# Reading a nanobody interface with a KTSC domain protein

The target is a KTSC domain-containing protein from Fusobacterium; the sequence shown may be one domain of it.

Target sequence: MILRKDNLDSSQIKDIEYNTENQTMIVRFQDRVLKSGIVRKGKRYLYKNVPQEIYEIIISAKTNPEFEFSHGKCFHKLVKIHEELFPCTKLD

Starting binder, a 122-residue nanobody: QVQLVESGGGLVQPGGSLRLSCAASGRTDEFRTAIVQAWFRQAPGQGLEAVATIQRDDGRTYYADSVKGRFTISRDNSKNTLYLQMNSLRAEDTAVYYCAALSIYINRKFYWGQGTLVTVSS

In silico complex, binder last:
């Protein structure tokens, strides 16, 4: 089953997708607008072996003062800094 | 806080087997309820490699490609112990093996053991 949250209220993260069958989480980062006006599409990263509970904590971060109500800080603290547990592959 | 102590390392010939144990002490409830328990290894002059992980909720496991089919992670909650059964050992399995656990309760901490040496040599 694919779980998905699009257009997160986050300065860093645009979308998160989670596959409950193989425990992969795909994070798409926000687009960037360059000085030239060119839009660079946000990159996607696949994280392996992510427990579903971690995904659920991240998508509900706006109600959690521990993460300063931030999806980006929650993702960083629970997943990004533990890359030895949750291997990362750049998709784009 | 929780302390993790590995045992069962030693010298073994290629093709042999070893069973590593990781005993938790202190706040053993943090170990039993850790969201992930894991075995890592580090060979001389190399980086840290995740060998096997097991998740609390559904017991799902992950194995590095280099050990799939040869190593098995398991745990015994009644003994607060994590195991790694290592079969068909090869020289490249020589490393210090570390037990680890990611706790998300009172302290969101990544706990590590001190390591146990496994040497696979003729």
């Amino acid at each position: 089953m694919i779980l998905r949250k699009d257009n997160l209220d986050s300065s860093q993260i645009k979308d998160i997708e989670y596959n409950t069958e193989n425990q992969t989480m795909i994070v798409r980062f926000q687009d960037r607008v360059l000085k030239s006006g060119i839009v660079r599409k946000g990159k996607r990263y696949l994280y392996k072996n992510v427990p579903q509970e971690i995904y659920e904590i991240i998508i509900s971060a706006k109600t959690n003062p521990e993460f300063e109500f931030s999806h980006g800080k929650c993702f960083h603290k629970l997943v990004k800094i533990h890359e030895e547990l949750f291997p990362c592959t750049k998709l784009d | 806080q929780v302390q993790l102590v590995e045992s069962g390392g030693g010298l073994v010939q290629p093709g042999g087997s070893l069973r590593l144990s990781c005993a938790a002490s202190g706040r053993t409830d943090e170990f039993r309820t850790a969201i992930v328990q894991a075995w890592f290894r580090q060979a001389p002059g190399q980086g840290l490699e995740a060998v096997a992980t097991i998740q609390r909720d559904d017991g799902r496991t992950y194995y590095a490609d280099s050990v799939k089919g040869r190593f098995t992670i398991s745990r015994d909650n009644s003994k607060n112990t994590l195991y790694l059964q290592m079969n068909s050992l090869r020289a490249e399995d020589t490393a210090v093996y570390y037990c680890a656990a990611l706790s998300i309760y009172i302290n969101r901490k990544f706990y590590w053991g001190q390591g146990t040496l496994v040497t696979v040599s003729s």

The site on the target includes a polar stretch from T20 to Q23, a patch around P51 and E53, loop residues E66 and F67, and a helix and loop spanning K77 to F86.

All structures and binding effects here are computational predictions, with no experimental measurements behind them. Numbering is sequential along each chain and follows no antibody scheme. Residues belong to the binder unless marked as the target's. Each variant is made from, and compared with, the baseline: the best design so far.

## 1. N107→G and F110→L

Q: How do these CDR3 mutations rate as changes to binding?

A: Beneficial, the prediction says, and the variant becomes the baseline. F110 lies against target H82, E84 and L85, while the smaller leucine keeps only L85. Glycine grazes target E66 and K77, where asparagine has no steady contact, and neighbouring R108 gains contact with target K77. The loop may settle more easily, though neither mutation can be credited alone.

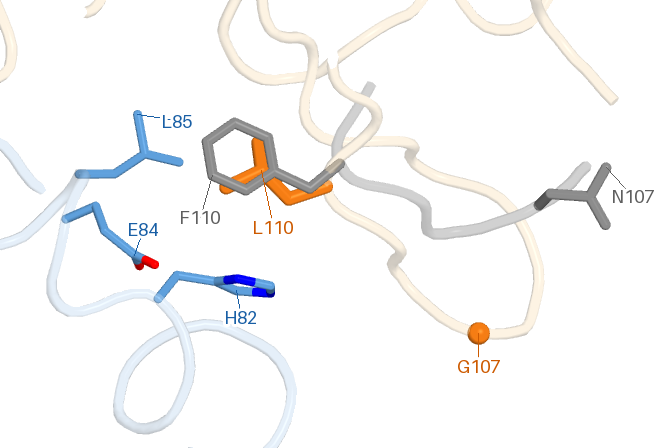
F110→L and N107→G near target H82, E84 and L85, with old side chains gray, new ones orange and target residues blue. These views use one predicted model apiece and draw its polar contacts as dashes; the text follows the consensus of the predictions, so the two can differ.

## 2. G107→S and L110→F

Q: Does this pair strengthen or weaken the complex?

A: It is predicted to weaken it, so the baseline stays. Phenylalanine regains target H82, but serine makes no lasting contact and R108 loses target K77 and L78. Gains at I104 and Y105 apparently do not compensate.

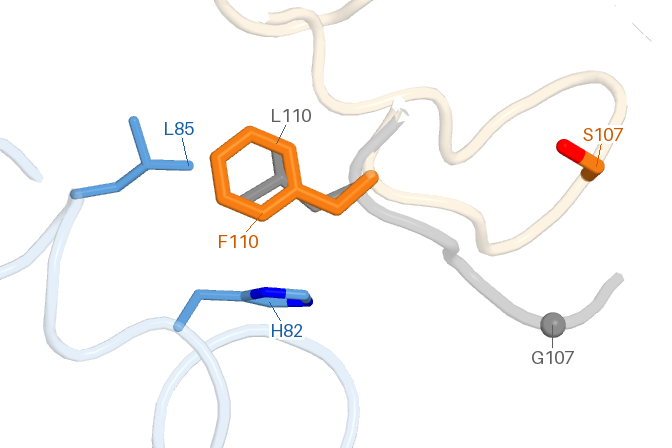
L110→F and G107→S beside target H82 and L85.

## 3. I35→R and Q55→V

Q: How do these mutations affect the thermodynamic favourability of binding?

A: Computed favourability goes down. In CDR1, I35 covers target P51 and I54; arginine trades that nonpolar packing for a salt bridge to target E53. In CDR2, valine cannot replace the hydrogen bond from Q55 to target Q23. The binder shifts position, suggesting that the original pair helps seat it.

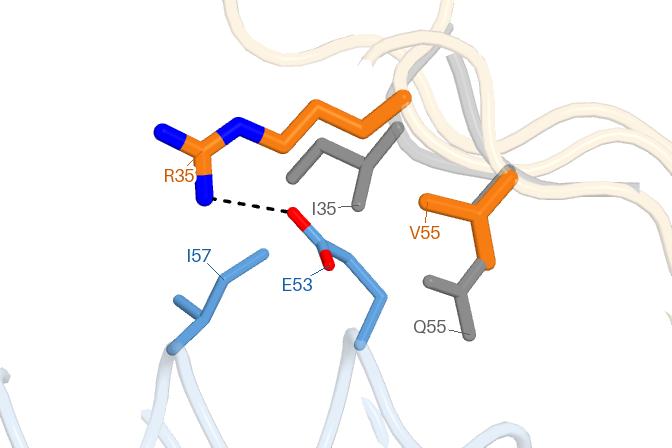
I35→R and Q55→V near target E53 and I57, with the old binder overlaid on the new pose.

## 4. A38→V and I106→N

Q: How does this pair rate for binding?

A: Harmful, according to the model. Valine turns the glancing contact of A38 with target L85 into packing, while asparagine loses the faint touch of I106 on target E66. These small changes do not explain the decline.

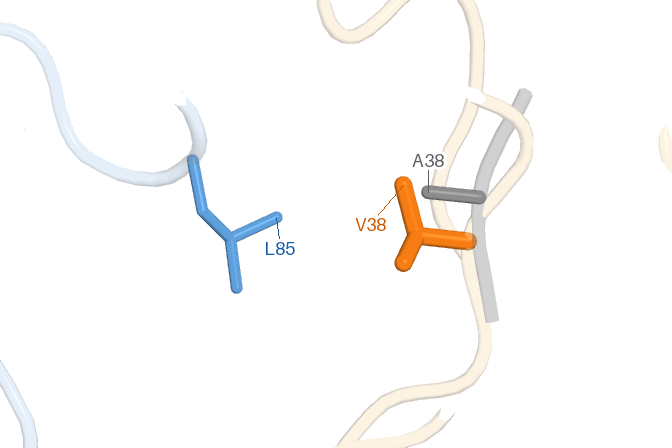
A38→V beside target L85.

## 5. R56→L, R60→Q, Y62→F and R108→S

Q: Is the complex stronger or weaker with these mutations?

A: Weaker, as modelled. The salt bridges from R56 to target E53 and from R108 to target E66 disappear, although serine hydrogen-bonds to target K77 and H82. Q60 lacks arginine's bonds to the backbone of target T20 and E21, and Q55 loses its bond to target Q23. F62 still meets target N49. Any of the lost polar contacts could contribute.

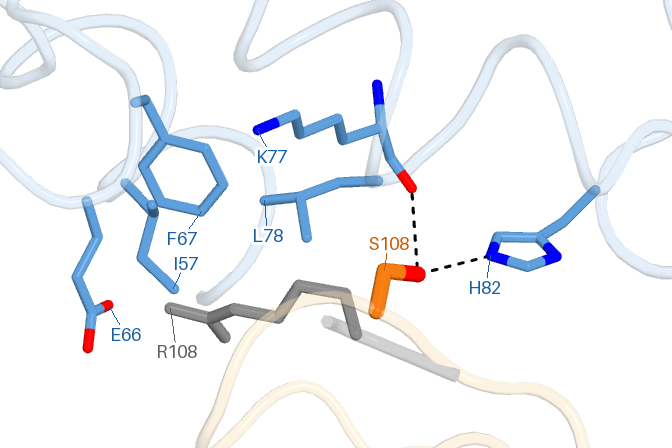
R108→S among target I57, E66, F67, K77, L78 and H82.

## 6. R56→G and L102→N

Q: What happens to the favourability of binding?

A: It is predicted to fall sharply. The variant cannot be placed reliably, so its contacts are unknown. In the baseline, L102 in CDR3 nestles against target H82, L85 and F86, a largely nonpolar patch that probably suits asparagine poorly. Glycine also removes the side chain that pairs with target E53.

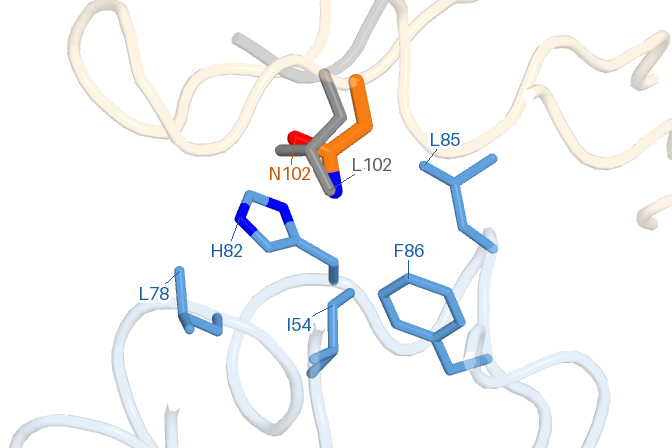
L102→N with target I54, L78, H82, L85 and F86.

## 7. R56→L, R60→S, Y62→F and I106→P

Q: How should this set be rated for binding?

A: Very harmful, by prediction, and no convincing bound arrangement emerges. It removes the arginines that reach target E53 and the backbone of target T20 and E21, alters the ring against target N49, and may constrain CDR3 with proline. These effects cannot be separated.

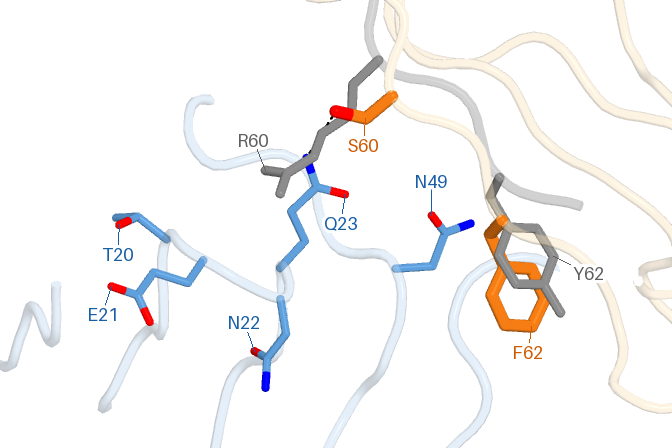
R60→S and Y62→F near target T20 to Q23 and N49.

## 8. Q55→L and R60→S

Q: Do these CDR2 mutations strengthen or weaken the complex?

A: They are expected to weaken it greatly, and the binder's placement becomes uncertain. Leucine cannot make glutamine's hydrogen bond to target Q23, and serine is probably too short to reach the backbone of target T20 and E21. Both mutations thus affect the hold on one polar stretch.

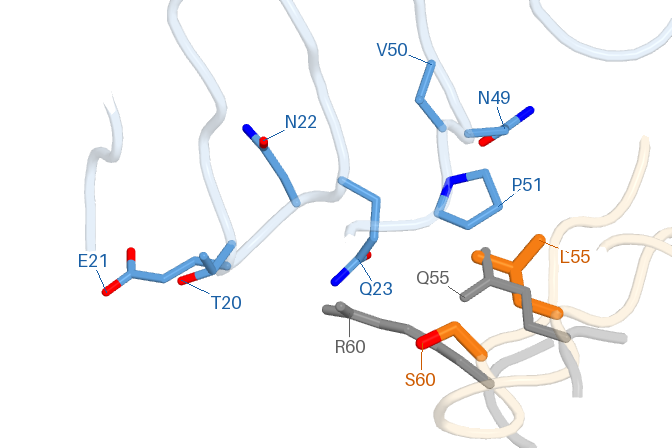
Q55→L and R60→S near target T20 to Q23 and N49 to P51.

## 9. I106→R and R108→F

Q: How does the favourability of binding respond?

A: It goes up in the model, and both mutations enter the baseline. Position 108 gives up its salt bridge to target E66, but phenylalanine rests against target E66, F67 and L78. Packing there can apparently serve without a positive charge. R106 has no steady partner, though an indirect contribution remains possible.

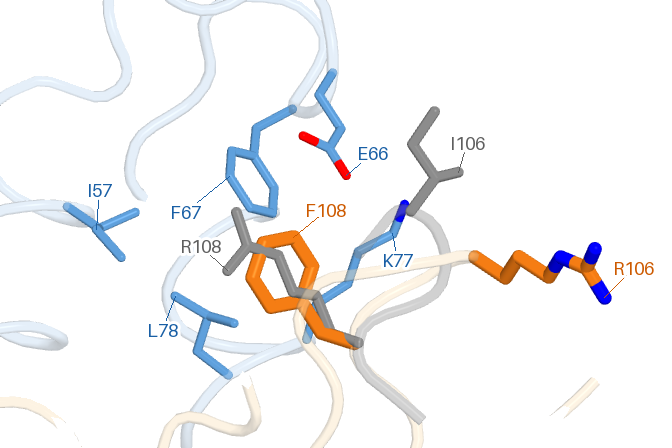
R108→F and I106→R near target E66, F67, K77 and L78.

## 10. R56→K and R60→T

Q: How do these arginine replacements rate for binding?

A: Strongly harmful, as computed. Lysine preserves the salt bridge to target E53. Threonine loses the bond to the backbone of target T20 and only brushes target Q23, which also loses its bond from Q55. The contacts point to position 60 as the likelier cause.

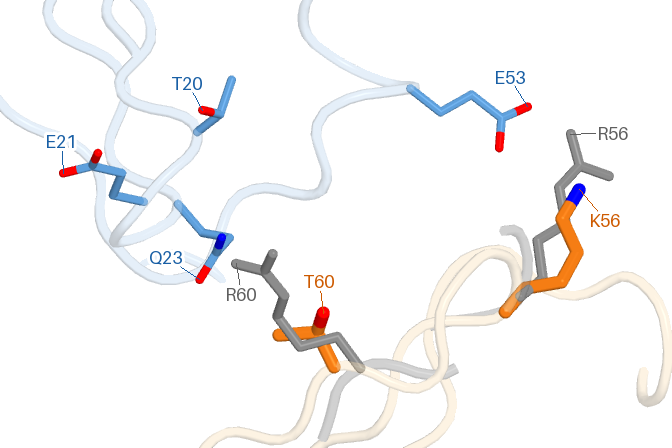
R60→T and R56→K with target T20, E21, Q23 and E53.

## 11. R56→K, D57→N, G107→A and F108→Q

Q: Does this combination strengthen or weaken the complex?

A: It is predicted to strengthen it and becomes the baseline. D57 holds a negative charge near target E53; neutral asparagine replaces that likely repulsion with a hydrogen bond. Y105 also bonds to target E53, and V36 gains target F86. Q108 keeps the packing on target F67 and L78 while hydrogen-bonding to target E66. K56 and A107 make no steady contact. Neutral donors seem to suit these target glutamates, although no mutation is tested alone.

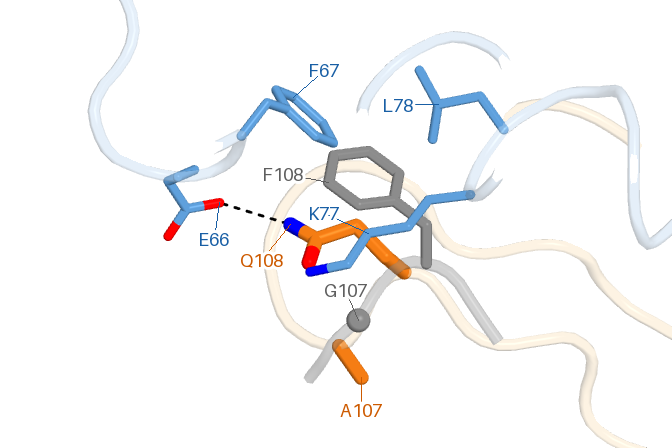
F108→Q and G107→A near target E66, F67, K77 and L78.

## 12. T53→S and R60→Q

Q: How is the favourability of binding affected?

A: It is expected to go down. Serine loses a marginal contact with target L85. Q60 still lies against target Q23 but drops the backbone bond to target E21. Once again Q55 loses its hydrogen bond, suggesting that R60 supports this neighbouring interaction.

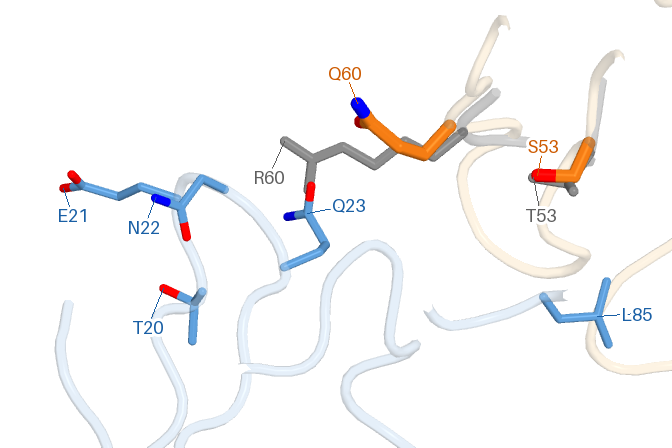
R60→Q and T53→S with target T20 to Q23 and L85.

## 13. A38→V and Y62→G

Q: What rating does this pair earn for binding?

A: Harmful, the model suggests. Valine again meets target L85, but glycine removes the ring lying against target N49, and V36 loses target P51 and F86. Both variants containing V38 decline, so extra bulk there may be unhelpful, though each carries another mutation.

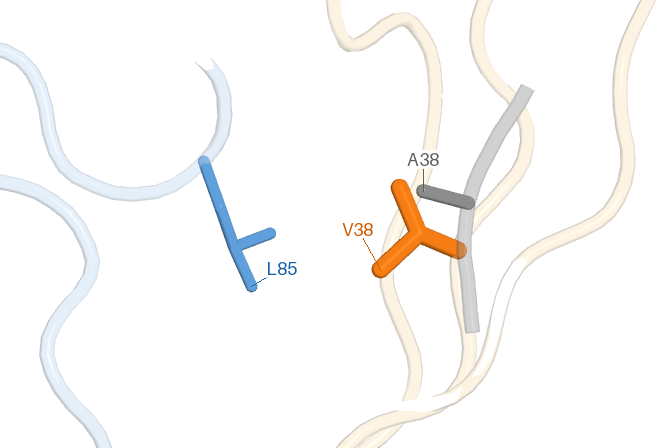
A38→V next to target L85.

## 14. Q37→T, Q55→L, Q108→G and L110→F

Q: Do these mutations leave the complex stronger or weaker?

A: Much weaker in the prediction, with no dependable bound structure. Q37 has no steady contact to lose, but the side chains that bond to target Q23 and E66 are both replaced, and position 110 grows beside target L85. Losing anchors in both CDR2 and CDR3 is a plausible cause.

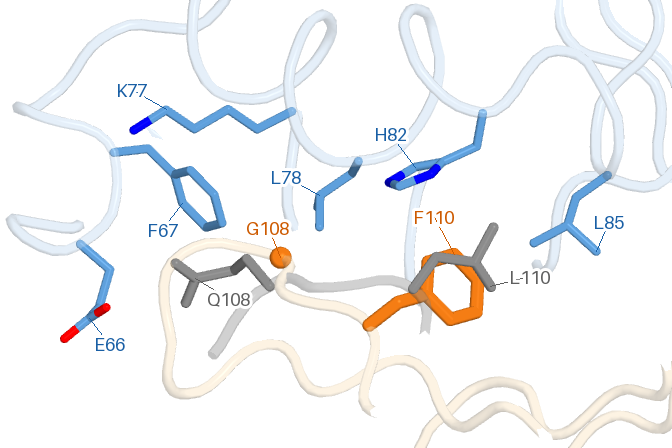
Q108→G and L110→F near target E66, F67, K77, L78, H82 and L85.

## 15. I35→E, D58→N, L102→F and R106→E

Q: What does this set do to the favourability of binding?

A: Modelled favourability drops steeply. E35 loses target P51 and sits against the like-charged target E53. F102 keeps target F86 but exchanges target H82 and L85 for I54. The binder shifts and Q55 loses its hydrogen bond, while N58 and E106 find no steady partners. Repulsion and added bulk may together unseat the interface.

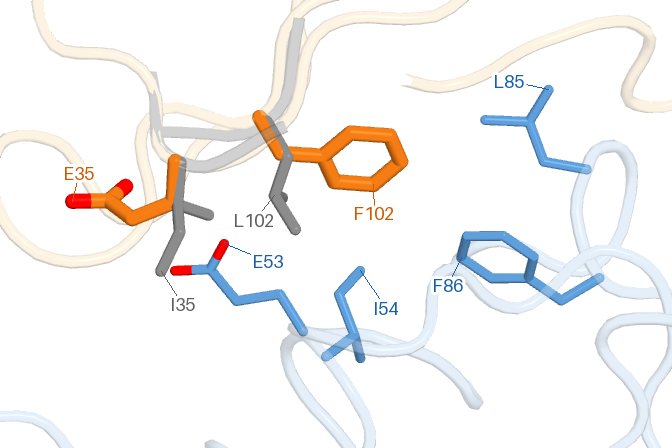
L102→F and I35→E near target E53, I54, L85 and F86, with the old binder overlaid on the new pose.

## 16. I35→K, Y62→Q, Y105→K and R106→N

Q: How does this combination rate for binding?

A: Severely harmful, by prediction, and the new contacts cannot be assigned with confidence. It replaces the isoleucine on target P51 and the tyrosines on target N49 and E53. Any attraction between the lysines and target E53 apparently fails to offset the other changes.

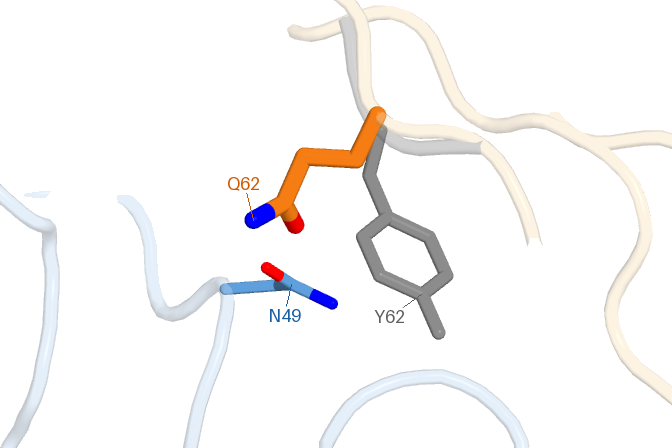
Y62→Q beside target N49, with the variant overlaid on the earlier design's pose.

## 17. I35→L and Y62→F

Q: Does this pair strengthen or weaken the complex?

A: It is computed to weaken it greatly. Leucine leaves target P51 for I54, while F62 keeps target N49. Y105 loses target E53 and I104 loses target L78, although K56 gains a salt bridge. Side-chain shape at position 35 may matter, but the missing hydroxyl at 62 could also contribute.

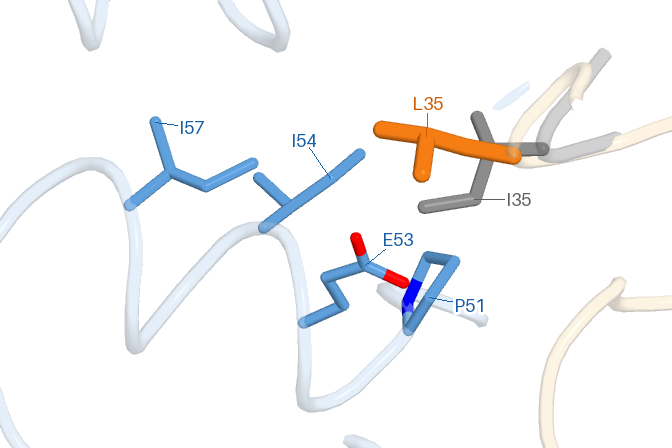
I35→L among target P51, E53, I54 and I57.

## The best design

Variant 11 ranks highest, differing from the start by R56→K, D57→N, I106→R, N107→A, R108→Q and F110→L. Its predicted binding is far better than the start's, and its interface is modelled with moderate confidence.

Final sequence: QVQLVESGGGLVQPGGSLRLSCAASGRTDEFRTAIVQAWFRQAPGQGLEAVATIQKNDGRTYYADSVKGRFTISRDNSKNTLYLQMNSLRAEDTAVYYCAALSIYRAQKLYWGQGTLVTVSS

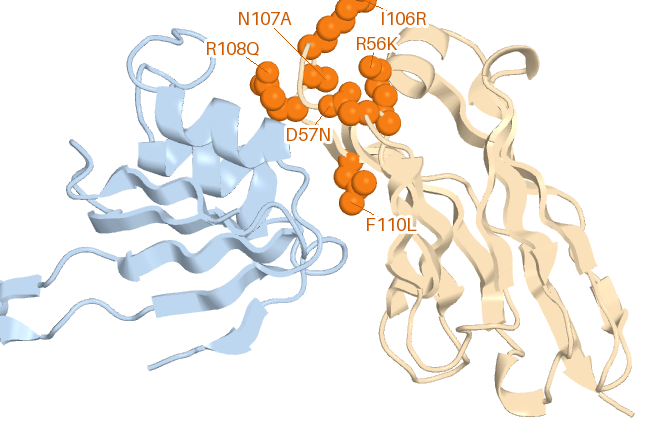
The whole final complex, with the target pale blue, the binder pale orange and side chains that differ from the start as orange spheres.

## What this target wants

The predictions favour nonpolar packing by I35 and V36 on target P51, and by L102 on target H82, L85 and F86, supported by framework F40 and L110. In CDR2, they favour a hydrogen-bonding glutamine at 55 for target Q23, a long arginine at 60 for the nearby target backbone, and tyrosine at 62 against target N49.

The target's glutamates appear well served by neutral donors: N57 and Y105 for target E53, and Q108 for target E66, with enough length to cover target F67 and L78 too.

Because mutations come in groups, these preferences are inferences. The predictions argue against charge or altered branching at 35, an acid at 57, nonpolar replacements at 55, shorter side chains at 60, and polar or bulkier ones at 102.